The target is a glutaredoxin domain-containing protein from Alphaproteobacteria.

Target sequence: MPKAILYRMDLPNYTCGYGTAARDLLRQQNYDIEEHILRTRRETDAFKDKHHITTTPLIFIDGAKIGGFTDLKKHLKAKKPNTKRFWKR

Starting antibody Fv, numbered sequentially along each chain: VH: EVQLAESGGGLVQPGGSLRLSCAASGFTLSDYATHWVRQVTGNGLEWVSTINRGGNTYYSDSVKGRFTVSRENAKNALFLQINGLRAGDTAVYYCARDLERNTGALELWGRGTLVTVSS VL: DIQMTQSPSSLSASLGDRVTITCRASQTEDNLLNWYQQKPGKAPKLLIYGDILRGIGVPSRFSGSGSGTDFTLTISSLQPEDFATYYCQQSNEEGQLTFGQGTRLEIK

Predicted complex (target, then binder):
Amino acid sequence: MPKAILYRMDLPNYTCGYGTAARDLLRQQNYDIEEHILRTRRETDAFKDKHHITTTPLIFIDGAKIGGFTDLKKHLKAKKPNTKRFWKR
Amino acid sequence: EVQLAESGGGLVQPGGSLRLSCAASGFTLSDYATHWVRQVTGNGLEWVSTINRGGNTYYSDSVKGRFTVSRENAKNALFLQINGLRAGDTAVYYCARDLERNTGALELWGRGTLVTVSS
Amino acid sequence: DIQMTQSPSSLSASLGDRVTITCRASQTEDNLLNWYQQKPGKAPKLLIYGDILRGIGVPSRFSGSGSGTDFTLTISSLQPEDFATYYCQQSNEEGQLTFGQGTRLEIK
Repeated sequence: MPKAILYRMDLPNYTCGYGTAARDLLRQQNYDIEEHILRTRRETDAFKDKHHITTTPLIFIDGAKIGGFTDLKKHLKAKKPNTKRFWKR
Repeated sequence: EVQLAESGGGLVQPGGSLRLSCAASGFTLSDYATHWVRQVTGNGLEWVSTINRGGNTYYSDSVKGRFTVSRENAKNALFLQINGLRAGDTAVYYCARDLERNTGALELWGRGTLVTVSS
Repeated sequence: DIQMTQSPSSLSASLGDRVTITCRASQTEDNLLNWYQQKPGKAPKLLIYGDILRGIGVPSRFSGSGSGTDFTLTISSLQPEDFATYYCQQSNEEGQLTFGQGTRLEIK
């Protein structure tokens, strides 16, 4: 199974909707997901500063930084089921 | 199995009050945000109110100050107290469960309960 | 205030047609864009959430696309059971939910 690392915000009174969508999309694509939950606004703001991002989620696939949910959609659209092309490096 | 069931609708005069109920079965209601959404016959959907997992409440401007949403965890039920009713409040009232704590995506819906405000 | 505008307000289409319905938000939000199907006399059903994800039991002929302020629901091959009204919906970070006005889809 390909591995993804997902950072998403899940506060006591609010869940980031695109973080949830990213998790569900990765599950649908059969990724092994390592989730890291940002549980406070302060923790989330520090994380955003560290990674130079303005929004959550943040996603890594096989060690490479993908970005947010829009970037994940782009990445998965480009990754067609064609094993000959996938291994052509 | 996993269901929401609304009740408490009926005919009421302008200025009157009703208490709507939403019973959850097959899951724990307090694990999710829950929403009230209404629909005038033949018209679109209008969000009314939300209570999130933490108990914070949110209201549309059209009902603020008149409606109160609450949850009774022991009963696994959601309630909407609707006061000062007007003709414009005539609608089918749905309760709906959020995907999670408060994403704004309404995954599970009840069948609705009709509130009619007569003149 | 977020406003959601759907186009068209209604349309008629034949079985097997490809149908598209668009939704425009008055501004970009950092929260989900969702689509619902409502058949006459029934509660709405979540079709698409997070722009592109199908809800439970939703046939693969339904797909979502778009980003920012412009979103599209597509039915790739219209079936008799797809006669319904379709709503887009989004929330803001202040906890407000907004629905589009709906699109009535009639089968010719």

Every structure and binding outcome here is computed, and none has been measured.

Q: What happens with VL Y49->I?

A: This framework tyrosine rests against target D24 and hydrogen bonds to it. The mutant is predicted to bind worse than the starting design, which remains the current lead. No reliable pose emerges, possibly because isoleucine has no hydroxyl to offer the aspartate.

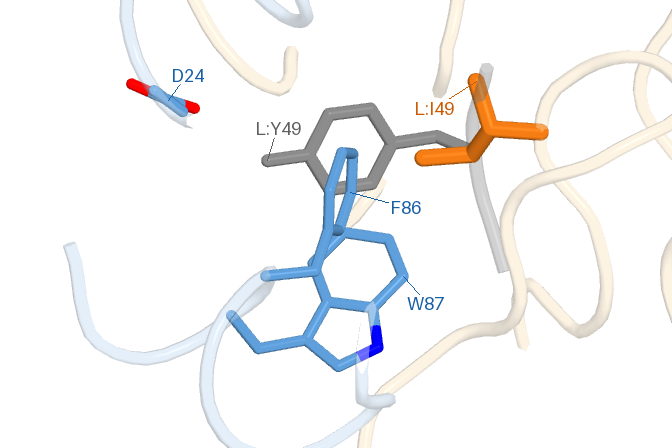
VL Y49->I near target D24, F86 and W87, with the old side chain gray, the new one orange and target residues blue. Only one of the repeated predictions is pictured each time, with dashes for its possible hydrogen bonds; the text goes by what most predictions agree on, which may be fewer bonds.

Q: How does VH N56->S fare?

A: VH N56, in CDR-H2, only brushes target N13. Predicted affinity is essentially unchanged, so the mutation is not kept. Serine makes the same glancing contact, suggesting that little depends on which of these small polar residues sits here.

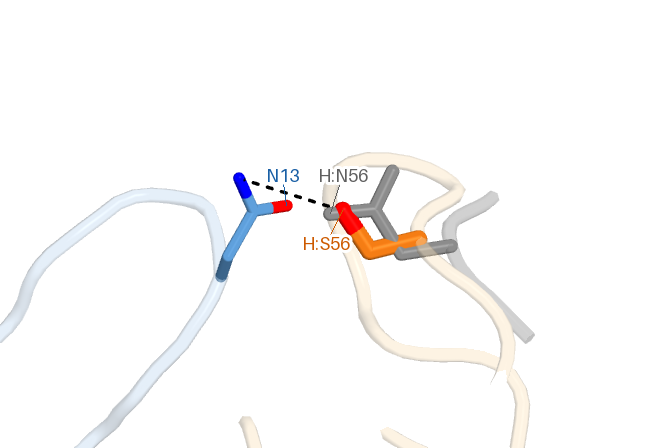
VH N56->S beside target N13.

Q: What about VH N52->T together with VH R53->M?

A: In CDR-H2, N52 lies against target N13 and hydrogen bonds to its backbone, while R53 has no lasting contact. The modelled interaction gets stronger, and this mutant becomes the current lead.

VH T52 still packs and hydrogen bonds with target N13, VH M53 settles against target P12, and the VH N56 backbone gains a hydrogen bond to target N13. Methionine plausibly suits a proline ring better than charged arginine does, but the two mutations cannot be credited separately.

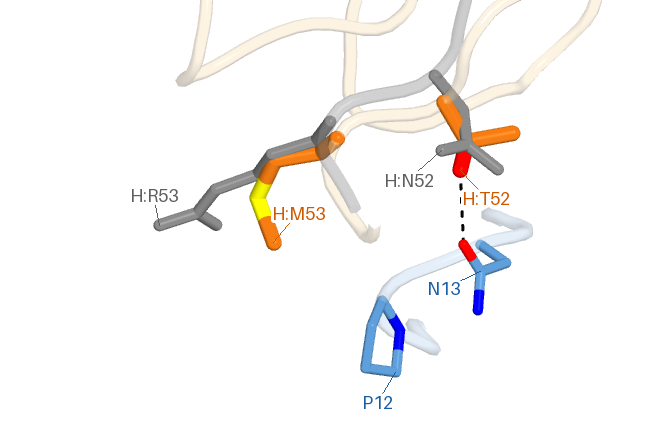
VH N52->T and R53->M with target P12 and N13.

Q: What comes of pairing VH N102->Y with VL Y49->H?

A: VH N102, in CDR-H3, hydrogen bonds to the backbone of target N13 and T15, and VL Y49 still engages target D24. The pair underperforms badly in silico and is dropped. Without a dependable pose, the cause is uncertain: tyrosine may crowd the target loop, or the shorter histidine may fall short of the aspartate.

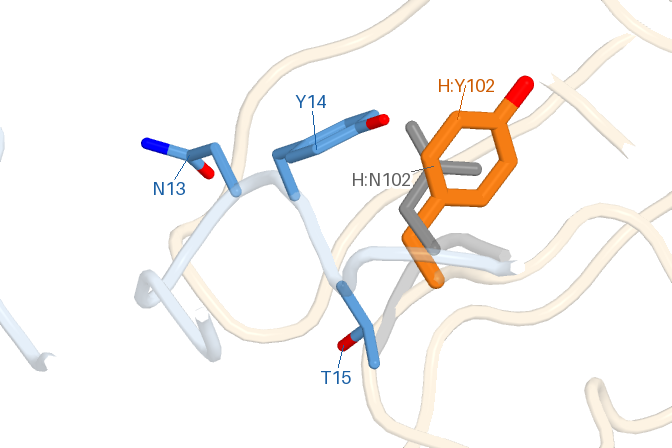
VH N102->Y with target N13, Y14 and T15.

Q: How do VH N56->D and VL D51->F play out?

A: VH N56 now packs on target N13 and bonds to it through its own backbone. VL D51, in CDR-L2, forms a salt bridge with target K73. Predicted affinity is much lower, with no convincing pose, and the current lead stands. Phenylalanine puts a bulky, uncharged ring where a carboxylate met the lysine, though the new charge at VH 56 could also be responsible.

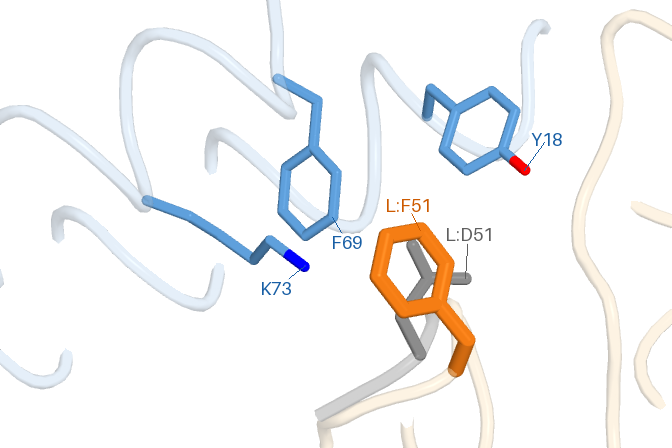
VL D51->F with target Y18, F69 and K73.

Q: What if CDR-H3 takes VH E100->A and VH R101->Y?

A: VH E100 forms salt bridges with target R8 and R23 and packs on T15 and T20, although it lies near the like-charged D10. VH R101 pairs with that target aspartate while sitting close to the target's positive R39.

This mutant is predicted to bind far worse and is set aside. It has no trustworthy pose, but losing the salt bridges probably costs more than relieving the repulsions gains.

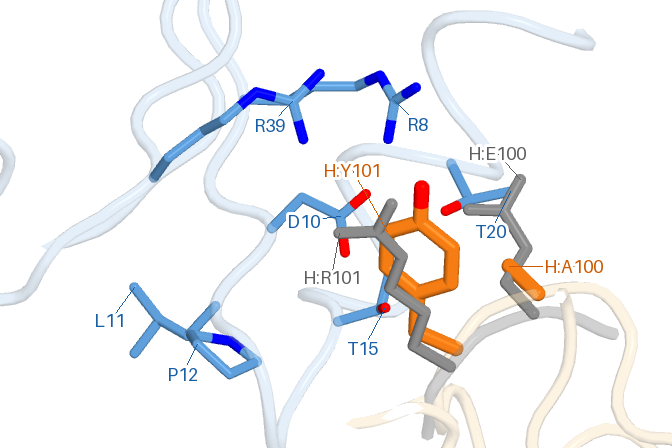
VH E100->A and R101->Y with target R8, D10, R23's neighbor T20, and R39.

Q: What does VH G104->D do?

A: This CDR-H3 glycine makes no steady contact with the target. With aspartate, the modelled interaction gets much stronger, and the mutant takes over as the current lead.

VH D104 makes no steady contact either, so the effect looks indirect. VH N102 gains hydrogen bonds to the backbone of target L11 and P12 and packs on N13. VH E100 is no longer close to target D10, and VL Y49 stops packing on target D24 but keeps its hydrogen bond. Replacing a flexible glycine may settle CDR-H3 into a shape that fits the target loop.

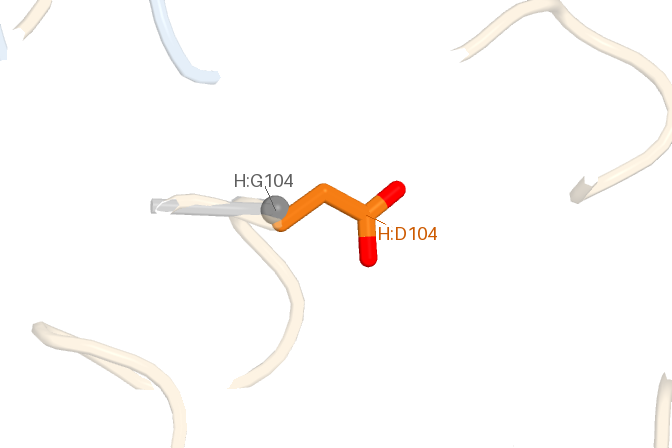
VH G104->D, with no target residue close enough to draw.

Q: Where do VL Y49->T and VL I52->L take the design?

A: VL Y49 hydrogen bonds to target D24, and VL I52, in CDR-L2, packs against target L25, F69 and K73. Together the mutations give far lower predicted affinity and no reliable pose, so neither is kept. Threonine has a hydroxyl but lacks tyrosine's reach, which fits the other replacements at VL 49. Leucine's different branching may also matter.

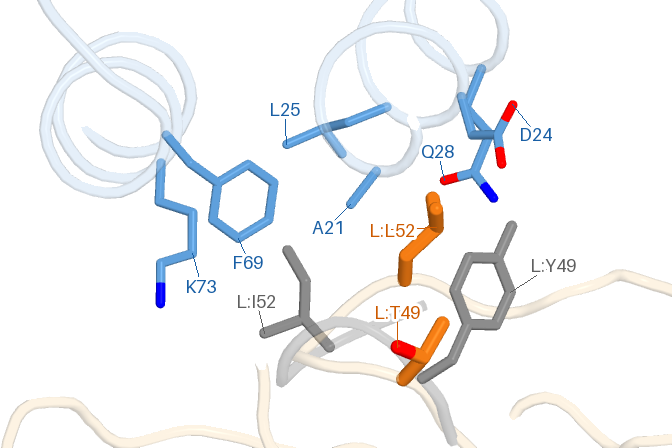
VL Y49->T and I52->L laid onto the earlier design's pose, with target D24, L25, F69 and K73.

Q: What is the effect of VH E100->T alone?

A: In the current lead, VH E100 packs on target T20 and forms a salt bridge with R23. The mutant underperforms by a wide margin in silico and is discarded. No clear pose is found, and a short, neutral threonine presumably cannot replace the charge pairing.

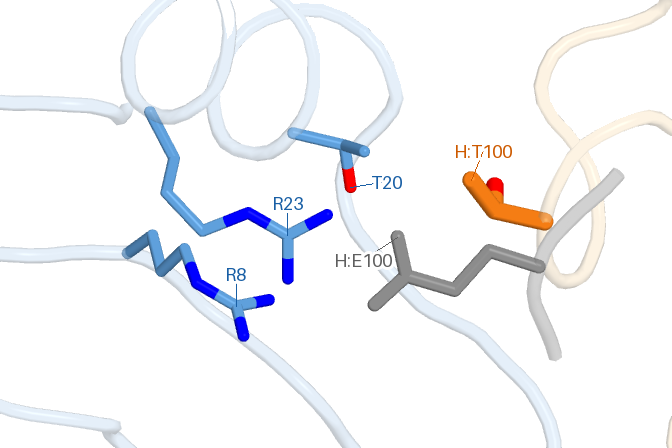
VH E100->T with target R8, T20 and R23.

Q: And VH E100->L?

A: Leucine is closer in size to the glutamate that meets target T20 and R23. It too is predicted to bind far worse, leaving the current lead in place.

VH L100 still packs on target T20, but the salt bridge is gone, as is a backbone hydrogen bond from VH G54 to target N13. Since packing survives, the missing negative charge is the likeliest explanation, and it fits the alanine and threonine mutants as well.

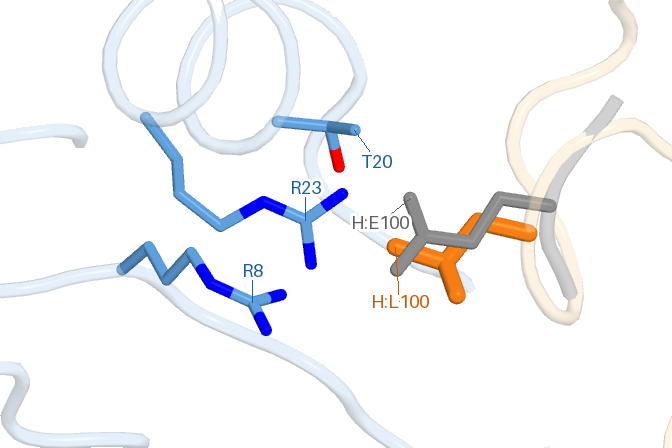
VH E100->L with target R8, T20 and R23.

Q: How does the Fv respond to VH N102->T with VL G50->Y?

A: VH N102 hydrogen bonds to the backbone of target L11, P12 and T15 and packs along N13 to T15. VL G50, in CDR-L2, just grazes target Y18, A21 and F69. The modelled interaction gets far weaker, no credible pose appears, and the pair is rejected. Threonine may be unable to reproduce the amide's bonds, or tyrosine may not fit in the space a glycine occupied.

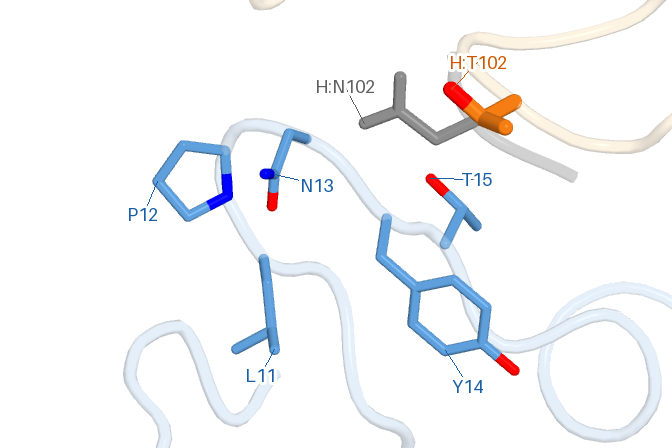
VH N102->T with the target loop from L11 to T15.

Q: What follows from VL G50->V and VL L53->Q?

A: Alongside the lightly touching VL G50, VL L53 packs on target A21 and L25. Predicted affinity is much lower, so the current lead is retained.

VL V50 packs on target G17, Y18 and A21, but VL Q53 only skims target D24, Q28 and F69. Across the interface, VH G54, E100 and T103 lose contacts with target N13, T20 and G17, respectively. Valine may wedge the partners apart, while polar glutamine probably suits the hydrophobic patch poorly.

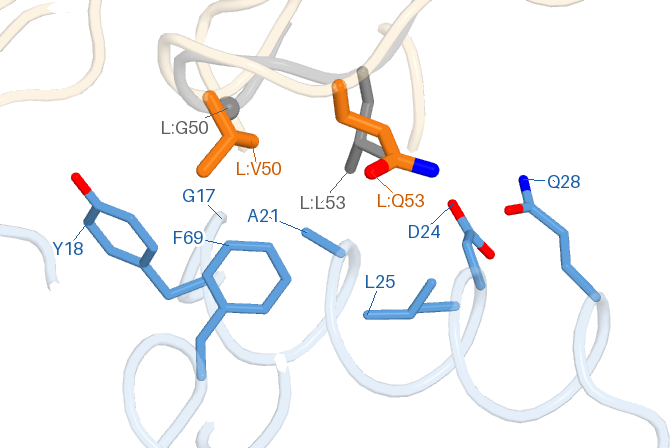
VL G50->V and L53->Q with target G17, Y18, A21, D24, L25, Q28 and F69.

Q: What do VH G55->Q and VL L32->P bring?

A: VH G55, in CDR-H2, has only a faint contact with target N13, and VL L32, in CDR-L1, packs on target G17 and Y18. The combination outperforms in silico and becomes the current lead.

Both new residues touch what the old ones did. Meanwhile, VH E100 stops packing on target T20, VL N31 loses its backbone hydrogen bond to target Y18, and VL D51 loses its salt bridge to target K73. The contacts therefore don't explain the gain. Proline might stiffen CDR-L1, but neither mutation is tested alone.

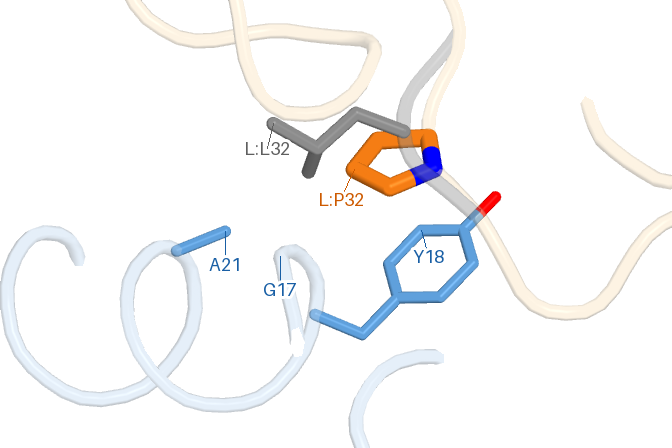
VL L32->P with target G17, Y18 and A21.

Q: How about VL L53->V?

A: This leucine covers target A21 and L25. The mutant is predicted to bind worse and is not carried forward. Valine touches the same residues, and VL Y49 regains its packing on target D24, so no lost contact accounts for the result. The shorter side chain may simply fill the patch less snugly.

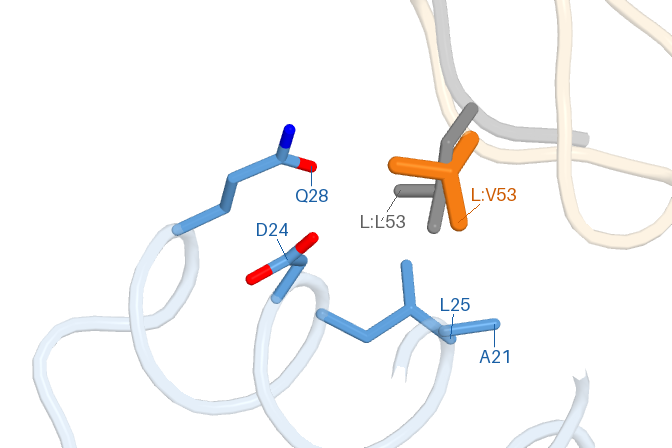
VL L53->V with target A21, D24, L25 and Q28.

Q: What happens when VL I52->A joins VL L53->Y?

A: These neighbors jointly cover target A21, L25, F69 and K73. The modelled interaction weakens sharply, with no reliable pose, and the current lead holds. Alanine likely leaves a gap, and tyrosine may be too large. Along with the valine and glutamine mutants, this suggests that VL 53 prefers leucine's size and hydrophobicity.

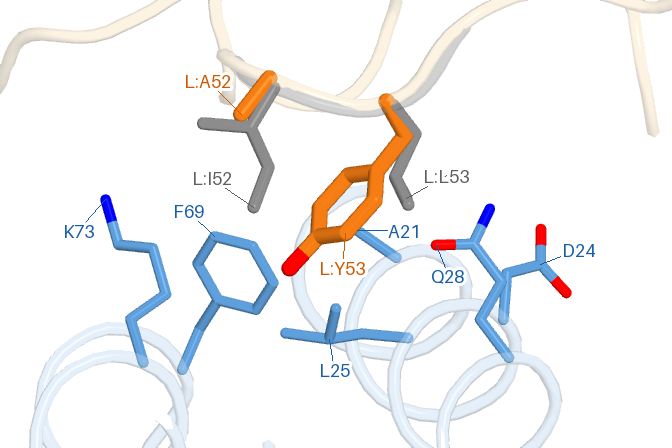
VL I52->A and L53->Y laid onto the earlier design's pose, with target A21, L25, F69 and K73.

Q: How do VH N102->I and VL D51->I compare with the current lead?

A: VH N102 bonds along the target's L11 to T15 loop, while VL D51 now packs and hydrogen bonds with target Y18. The mutant underperforms heavily in silico and is dropped. It yields no dependable pose, perhaps because isoleucine cannot make side-chain hydrogen bonds at either site.

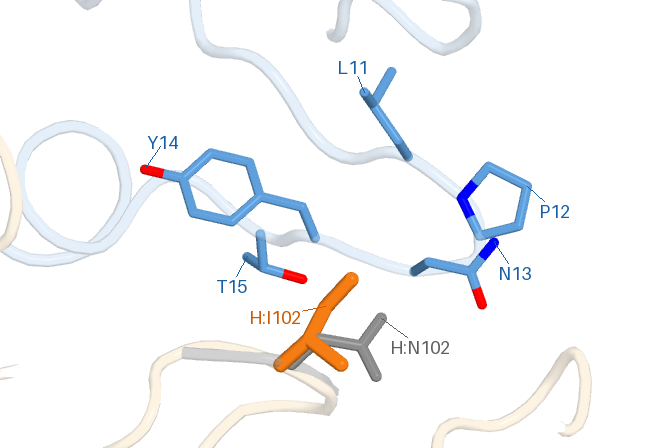
VH N102->I laid onto the earlier design's pose, with target L11 to T15.

Q: What results from VL P32->N with VL L33->I?

A: VL P32 sits against target G17 and Y18, whereas VL L33 has no persistent target contact. Predicted affinity is lower, and the pair is not kept.

VL N32 packs where proline did. VL N31 trades its hydrogen bond to target Y14 for a backbone bond to Y18, VL D51 recovers its salt bridge to target K73, and VL L53 adds packing on target D24. These gains don't explain a decline, which may instead reflect a change in loop shape from either mutation.

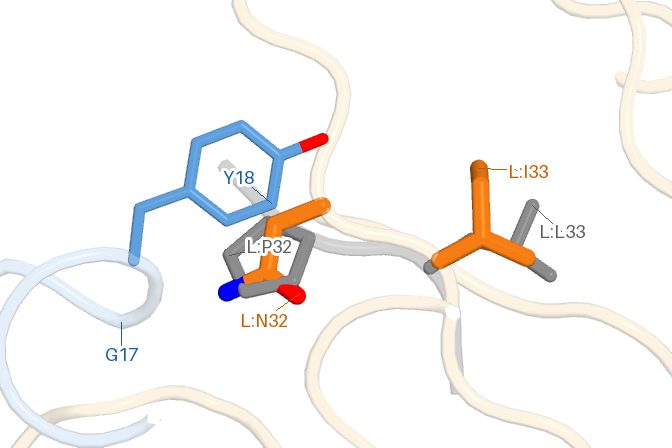
VL P32->N and L33->I with target G17 and Y18.

The best design overall carries VH N52->T, R53->M, G55->Q and G104->D, plus VL L32->P. It has a confidently modelled interface and is predicted to bind far better than the starting design.

Final sequence: VH: EVQLAESGGGLVQPGGSLRLSCAASGFTLSDYATHWVRQVTGNGLEWVSTITMGQNTYYSDSVKGRFTVSRENAKNALFLQINGLRAGDTAVYYCARDLERNTDALELWGRGTLVTVSS VL: DIQMTQSPSSLSASLGDRVTITCRASQTEDNPLNWYQQKPGKAPKLLIYGDILRGIGVPSRFSGSGSGTDFTLTISSLQPEDFATYYCQQSNEEGQLTFGQGTRLEIK

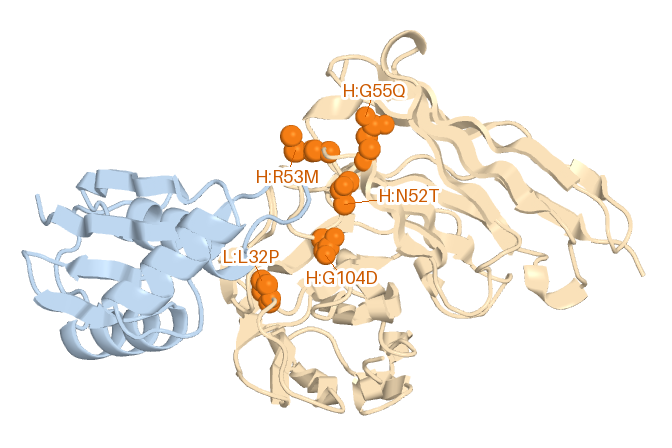
The final complex, with the target pale blue, the binder pale orange and side chains that differ from the start as orange spheres.

So what does this target want? On the VH side, the predictions favor polar and charged partners. VH E100 supplies a negative charge for target R23, and VH R101 a positive one for target D10. The amide of VH N102 bonds to the backbone of the target's L11 to T15 loop, with VH T52, G54 and N56 engaging target P12 and N13, and VH T103 packing on target T15 and G17. Aspartate at VH 104 gives the clearest predicted gain from a single mutation, apparently without touching the target.

On the VL side, the predictions favor a close fit to the target's helices: VL Y49 reaching target D24, VL D51 bonding to target Y18, VL P32 against target G17 and Y18, and the aliphatic VL I52 and L53 covering target A21, L25 and F69.

They argue against neutralizing VH E100, replacing VL Y49 or shortening VL L53. Replacing VH N102, putting a hydrophobic residue at VL 51 and adding bulk at VL 50 also look unfavorable, though those changes appear only alongside other mutations.